Target, a DUF6504 family protein from Rhodobacterales: MPRPLLLWRPEPVTAPDTPRPPRTFRWRGRDWQASAQTGPERIAPEWWLDDPDWRSGPRDYWRVDTDRGERLWLFYAHGGATSSGWFCQGSFA

Starting minibinder, 68 residues: HLRRLRRVLRRAERFRDRGLSEKEAEELAEEFQRFLSEVMNRDSDEAFRQAIRAFHKFMYLLRKYLKQ

The predicted pose of the binder on its target:
């Protein structure tokens, strides 16, 4: 049974830089295949968060079920003061 | 479930004045992660939305109150 993993600092995911969630992507040196995707849930960071990790602009969160039976939290960062792209916030189930 | 996530948030807020030690933050995060996993394993769009918002509030509180 996989252990839940919450990443305090999101990790980059290699995928096309577009808001559509990828069906295949690379994370932690492995290739992953999405079997189902739930989302998006858009969250905008609050102005009072004076932390570079929170200045990514709006984030579109997706719950992604994989062919490995894991459930990942991915998000697309739309970019603000930082680069846009896909990130992983955690692994559950 | 969501109530337990919100209870963890309220506990974190109690450290506003004195801050959180690293050990206290780890204990809260572990508890939060456990309850978050339970909510994420439900097949409910509403549960997903509320879990994401609770997560962001929790991260905000940790970063604000964690002693550095």
């Amino acid at each position: 049974m996989p252990r839940p993993l919450l990443l305090w600092r999101p990790e980059p995911v290699t995928a096309p830089d577009t808001p559509r969630p990828p069906r295949t992507f690379r994370w932690r040196g492995r290739d992953w295949q999405a079997s189902a995707q739930t989302g998006p849930e858009r969250i905008a960071p609050e102005w009072w968060l004076d932390d570079p990790d929170w200045r990514s602009g709006p984030r579109d969160y997706w719950r992604v079920d994989t062919d490995r039976g894991e459930r990942l939290w991915l998000f697309y960062a739309h970019g603000g003061a930082t680069s846009s792209g896909w990130f992983c916030q955690g692994s559950f189930a | 479930h969501l109530r337990r996530l919100r209870r963890v948030l309220r506990r974190a807020e109690r450290f506003r004045d004195r801050g959180l030690s690293e050990k206290e933050a780890e204990e809260l995060a572990e508890e939060f992660q456990r309850f978050l996993s339970e909510v994420m394993n439900r097949d409910s769009d509403e549960a997903f939305r509320q879990a994401i918002r609770a997560f962001h509030k929790f991260m905000y509180l940790l970063r604000k109150y964690l002693k550095q």

The binder's second and third helices, with the loop between them, lie across target strands bearing aromatic Tyr61, Trp73 and Phe92 and charged Glu41, Arg63 and Arg71. The target's N-terminal segment, including Trp8, borders the site. Every structure and binding effect here is computed, not measured. Each variant is built on and compared with the incumbent, the best design so far.

## Variant 1: positions 51, 55 and 56

The mutations are alanine 51 to isoleucine, phenylalanine 55 to leucine and histidine 56 to tyrosine. Ala51 grazes target Trp73, Phe55 meets target Leu6, Trp73 and Gln89, and His56 meets target Ile43, Trp54 and Tyr61.

If these are introduced, the predicted verdict for binding is severe impairment. No reliable pose emerges, so contacts cannot identify the cause. The starting design stays.

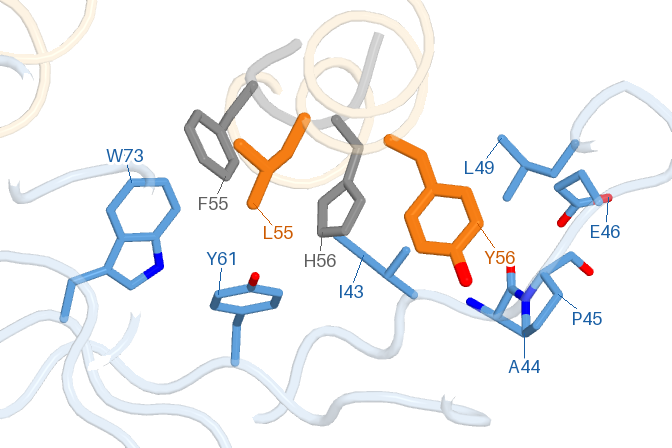
Histidine 56 to tyrosine and phenylalanine 55 to leucine near target Ile43, Tyr61 and Trp73, with old side chains gray, new ones orange and target residues blue. These views use one predicted model apiece and draw its polar contacts as dashes; some don't hold up in repeat predictions, and the text doesn't count them.

## Variant 2: position 52

Isoleucine 52 to threonine alters a third-helix residue resting on target Glu41, Ile43, Tyr61 and Trp73.

This probably improves binding greatly, the prediction says. Thr52 keeps all those neighbours and adds a hydrogen bond to target Trp73. Threonine is branched like isoleucine but smaller, and its hydroxyl likely suits the indole NH. This variant becomes the incumbent.

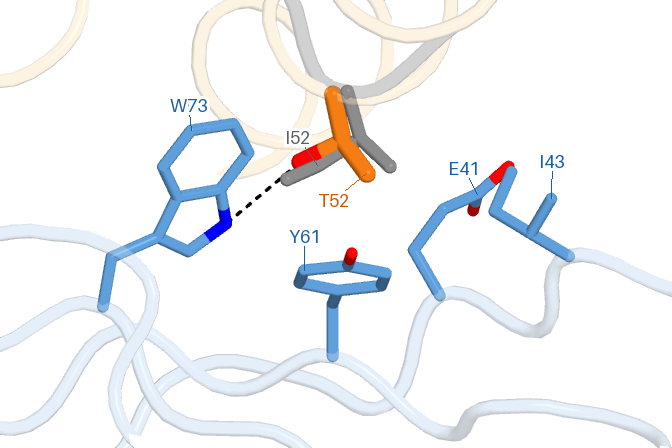
Isoleucine 52 to threonine among target Glu41, Ile43, Tyr61 and Trp73.

## Variant 3: positions 42 and 45

The binder is altered by arginine 42 to glutamate and aspartate 45 to glutamate. Arg42, in the loop, makes backbone hydrogen bonds to target Arg63 and Arg71, while Asp45 touches target Thr38.

Its predicted grip is thereby tightened. Both positions keep their contacts, and binder Lys57 now reaches target Trp48. Negative charge may sit better beside the target's arginines, though neither mutation is isolated. Both are carried forward.

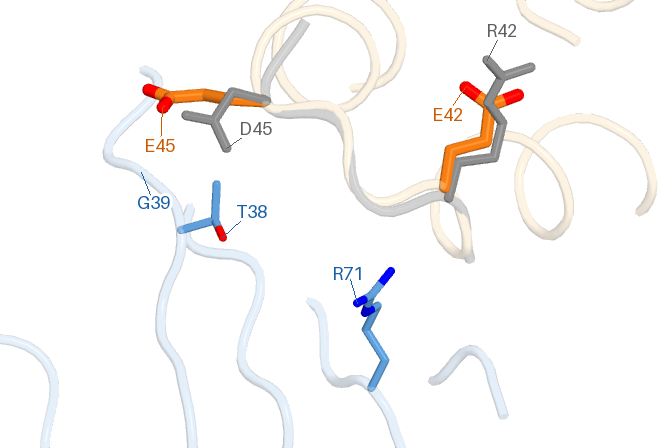
Arginine 42 to glutamate and aspartate 45 to glutamate near target Thr38 and Arg71.

## Variant 4: positions 45 and 60

Glutamate 45 to aspartate is paired with tyrosine 60 to phenylalanine. Glu45 touches target Thr38, and Tyr60 lies against target Trp48 and Leu49.

With these introduced, the computed verdict is impairment. Asp45 still reaches Thr38, but Phe60 shifts to target Trp47 and binder Lys57 leaves target Trp48. That rearrangement or the shorter acid could be responsible. Neither mutation is kept.

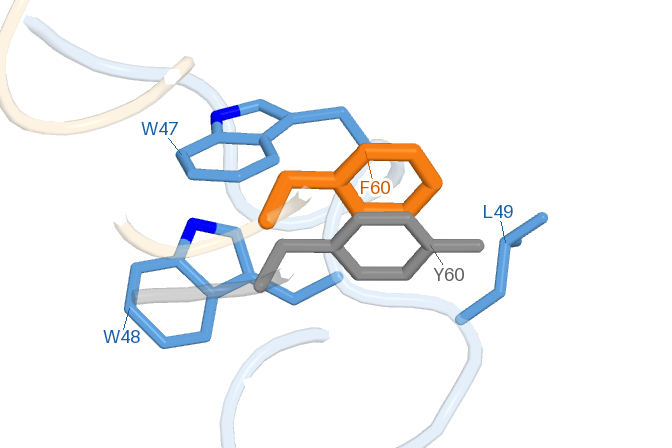
Tyrosine 60 to phenylalanine beside target Trp47, Trp48 and Leu49.

## Variant 5: positions 33, 41 and 58

This variant combines glutamine 33 to lysine, asparagine 41 to aspartate and phenylalanine 58 to tyrosine. Gln33 brushes target Leu5, Asn41 makes a backbone hydrogen bond to target Arg71, and Phe58 rests on target Trp8.

The set is predicted to impair binding severely. Lys33 meets target Leu6 and Asp41 keeps the bond, but Tyr58 has no stable partner. Losing that aromatic contact may contribute, as may binder Phe48 leaving target Glu41. The incumbent stands.

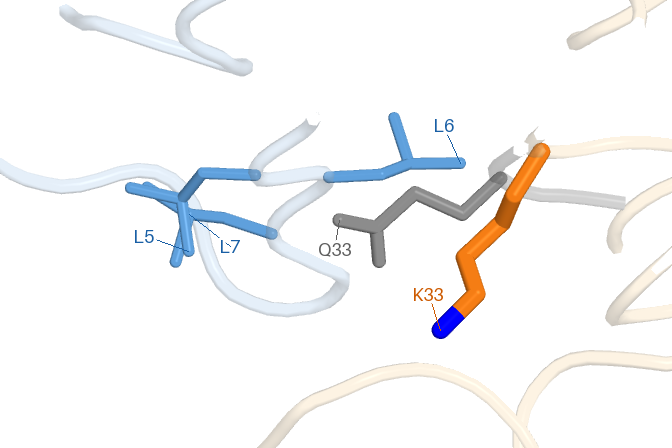
Glutamine 33 to lysine beside target Leu5, Leu6 and Leu7.

## Variant 6: positions 41, 58 and 63

The binder receives asparagine 41 to alanine, phenylalanine 58 to isoleucine and arginine 63 to glutamine. Asn41 bonds to target Arg71, Phe58 touches target Trp8, and binder Arg63 forms a salt bridge with target Asp51.

Its modelled grip is thereby loosened. Ala41 and Ile58 retain their partners, but neutral Gln63 only skims Asp51. The missing charge pair is a plausible cause, and the set is dropped.

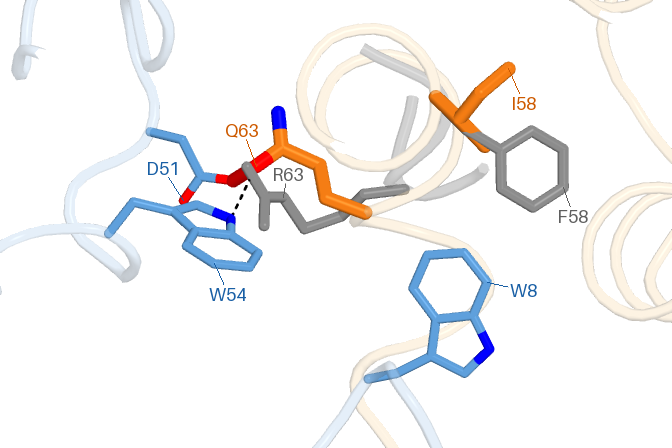
Arginine 63 to glutamine and phenylalanine 58 to isoleucine near target Trp8, Asp51 and Trp54.

## Variant 7: positions 49 and 62

Arginine 49 to glutamine comes with leucine 62 to glutamine. Arg49 forms a salt bridge with target Glu41 and hydrogen-bonds to the backbone of target Pro40. Leu62 leans on target Trp8.

If both are introduced, the expected verdict is impairment. Gln49 touches Glu41 but makes neither polar link, and Gln62 hardly reaches Trp8. Glutamine seems a poor substitute for the charge, the nonpolar surface or both. The incumbent remains.

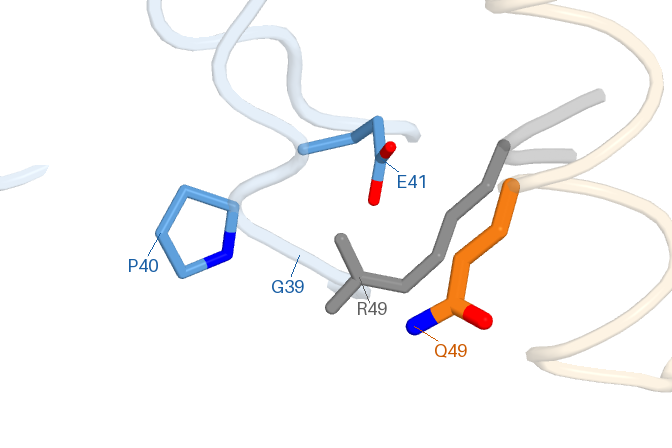
Arginine 49 to glutamine beside target Pro40 and Glu41.

## Variant 8: positions 42 and 48

The mutations are glutamate 42 to asparagine and phenylalanine 48 to tyrosine. Glu42 makes backbone hydrogen bonds to target Arg63 and Arg71. Phe48 nestles among target Thr38, Glu41, Tyr61, Trp62 and Arg63.

Together they probably impair binding heavily, as modelled. Asn42 loses the Arg71 bond. Tyr48 hydrogen-bonds to the backbone of target Tyr61 and Trp62 but stops packing against Tyr61. The new bonds may not repay burying a hydroxyl in a snug pocket. Both mutations are discarded.

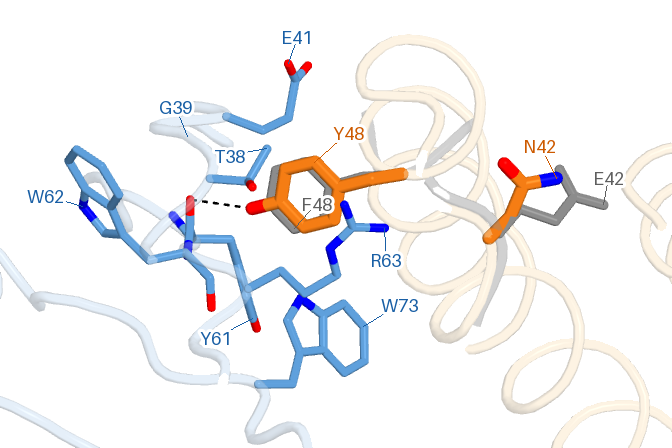
Phenylalanine 48 to tyrosine and glutamate 42 to asparagine near target Tyr61, Trp62 and Arg63.

## Variant 9: positions 53 and 55

The binder is altered by arginine 53 to lysine and phenylalanine 55 to isoleucine. Arg53 forms a salt bridge with target Glu41, and Phe55 contacts target Trp8, Trp73 and Gln89.

Its predicted grip is thereby greatly loosened. Lys53 keeps the charge but loses the bridge, while Ile55 touches only target Leu6 and Trp73. Arginine's reach and the ring's breadth may both matter. The incumbent holds.

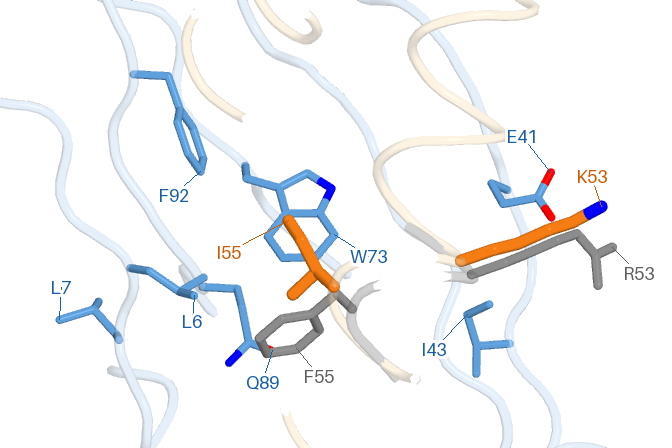
Phenylalanine 55 to isoleucine and arginine 53 to lysine near target Leu6, Glu41 and Trp73.

## Variant 10: positions 33, 36 and 37

The second helix receives glutamine 33 to valine, leucine 36 to phenylalanine and serine 37 to aspartate. Gln33 grazes target Leu5, Leu36 meets target Trp73 and Phe92, and Ser37 touches target Phe92.

With these introduced, the computed verdict is improvement. Val33 settles against target Pro4, Leu7 and Trp8, Phe36 adds Leu7 to its partners, and Asp37 stays on Phe92. Fuller hydrophobic packing on the target's N-terminal segment likely helps, though the credit cannot be divided. All three enter the incumbent.

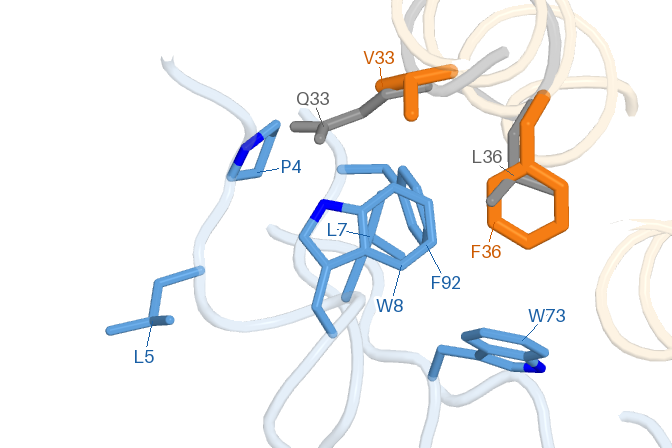
Leucine 36 to phenylalanine and glutamine 33 to valine near target Pro4, Leu7, Trp8 and Phe92.

## Variant 11: positions 42 and 55

Glutamate 42 to methionine accompanies phenylalanine 55 to tyrosine. Glu42 makes backbone hydrogen bonds to target Arg63 and Arg71, and Phe55 now lies on target Leu7, Trp8 and Trp73.

The pair probably makes little difference to predicted binding. Met42 keeps both bonds, suggesting that an acid is not essential here. Tyr55 preserves the ring's contacts and hydrogen-bonds to target Gln89 and the Leu7 backbone, while binder His56 leaves target Trp73. Gains and losses may cancel, and the incumbent stays.

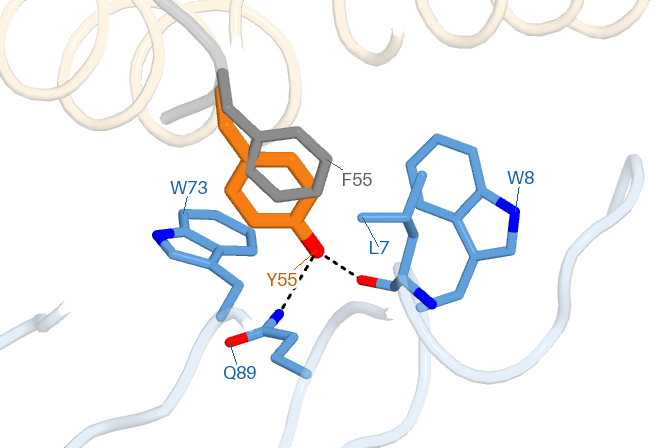
Phenylalanine 55 to tyrosine among target Leu7, Trp8, Trp73 and Gln89.

## Variant 12: positions 48 and 59

The binder takes phenylalanine 48 to tyrosine and methionine 59 to asparagine. Phe48 fills the pocket by target Tyr61, Trp62 and Arg63, and Met59 rests on target Trp8.

Its computed grip is thereby drastically loosened, with no dependable pose to inspect. Both variants carrying Tyr48 fare badly, which casts suspicion on the hydroxyl, but each carries another mutation. This pair is dropped.

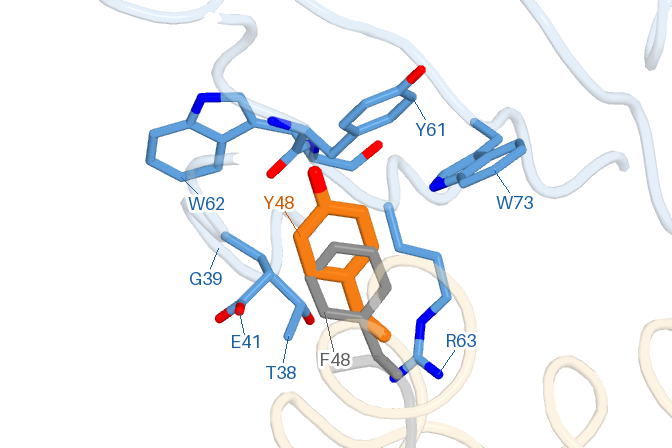
Phenylalanine 48 to tyrosine near target Tyr61, Trp62 and Arg63, with the variant overlaid on the earlier design's pose.

## Variant 13: position 29

Alanine 29 to methionine lengthens a second-helix side chain that touches target Arg3.

If it is introduced, the predicted verdict is impairment. Met29 reaches target Trp8, but binder Val33 and Phe55 lose target Leu7, and Val33 and Phe36 pick up target Leu6. The added bulk seems to displace the target's N-terminal segment. Alanine is retained.

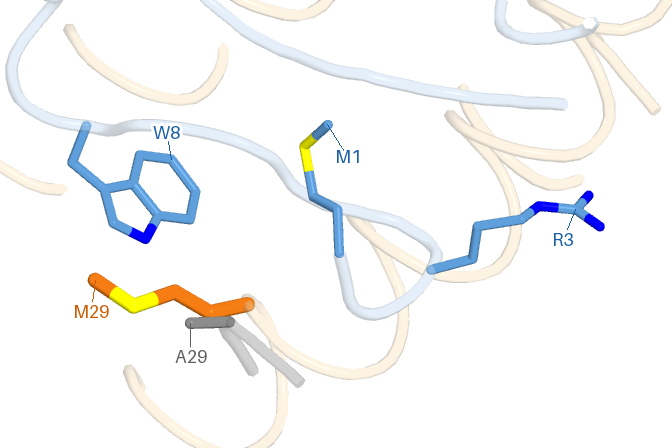
Alanine 29 to methionine near target Met1, Arg3 and Trp8.

## Variant 14: positions 30, 36 and 52

The mutations are glutamate 30 to tryptophan, phenylalanine 36 to tyrosine and threonine 52 to tryptophan. Glu30 has no lasting target contact, Phe36 meets target Leu7, Trp73 and Phe92, and Thr52 hydrogen-bonds to target Trp73.

The combination is expected to impair binding severely. No trustworthy pose is found. Tryptophan may well overfill position 52, where threonine outperforms isoleucine, but the other mutations could contribute. None is kept.

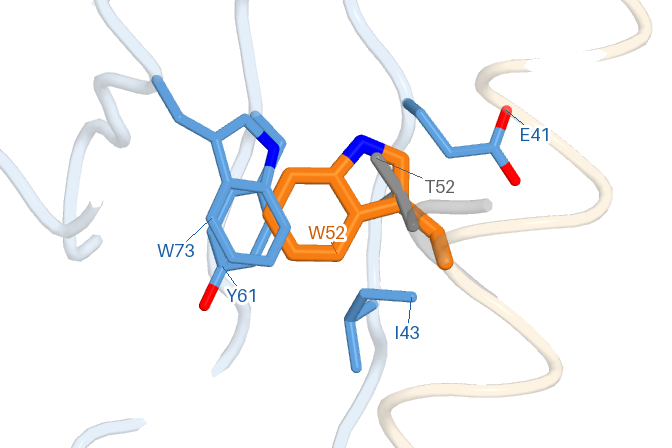
Threonine 52 to tryptophan among target Glu41, Ile43, Tyr61 and Trp73, with the variant overlaid on the earlier design's pose.

## Variant 15: positions 33, 36 and 54

The binder is altered by valine 33 to serine, phenylalanine 36 to leucine and alanine 54 to leucine. Val33 touches target Pro4, Leu7 and Trp8, Phe36 touches target Leu7, Trp73 and Phe92, and Ala54 has no regular partner.

Its modelled grip is thereby loosened. Ser33 meets only target Leu6, Leu36 trades Leu7 for Leu6, and Leu54 stays clear of the target. This supports the inference that packing around Leu7 matters. The incumbent stands.

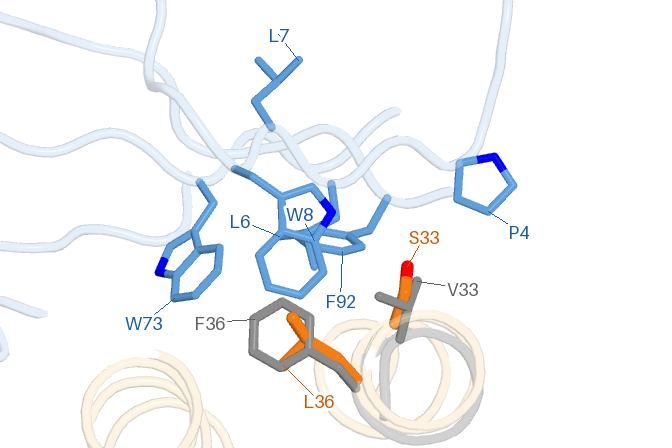
Phenylalanine 36 to leucine and valine 33 to serine near target Leu6, Leu7 and Trp73.

## Variant 16: position 17

Aspartate 17 to arginine reverses a charge on the first helix, at a position without sustained target contact.

If it is introduced, the computed verdict is impairment. Arg17 has no steady partner either, yet binder Val33 and Phe55 lose target Leu7. The contacts do not explain this distant effect. Aspartate stays.

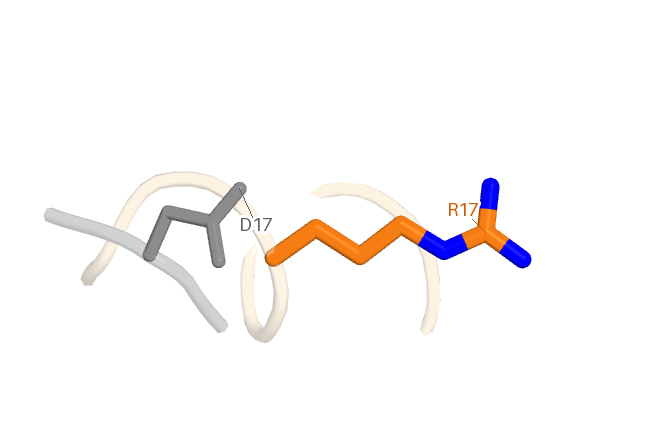
Aspartate 17 to arginine, with no target residue near enough to be drawn.

## The resulting design

The best design overall is variant 10: HLRRLRRVLRRAERFRDRGLSEKEAEELAEEFVRFFDEVMNEDSEEAFRQATRAFHKFMYLLRKYLKQ

It carries Val33, Phe36, Asp37, Glu42, Glu45 and Thr52. Its modelled interface is confident, and its predicted binding is far better than that of the starting design.

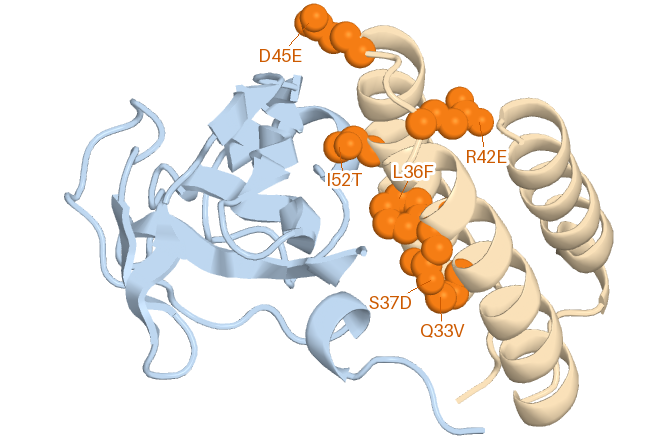
The whole final complex, with the target pale blue, the binder pale orange and side chains that differ from the start as orange spheres.

The predictions favor a small hydrogen-bonding side chain at binder position 52, facing target Trp73, the only gain traced to a single mutation. Around it, mostly on evidence from combined mutations, they favor phenylalanine at 48, an aromatic ring at 55, and valine at 33 with phenylalanine at 36 against target Leu7. Nonpolar side chains at 58, 59 and 62 appear to suit the region near target Trp8.

At the edges, they favor binder arginines at 49 and 53 for target Glu41, and at 63 for target Asp51. The loop needs its backbone bonds to target Arg63 and Arg71, it seems, with glutamate or methionine acceptable at binder position 42. They argue against bulk at 29 and 52, tyrosine at 48, aliphatic replacements at 55 and arginine at 17, and against assuming that extra hydrogen bonds alone make a better binder.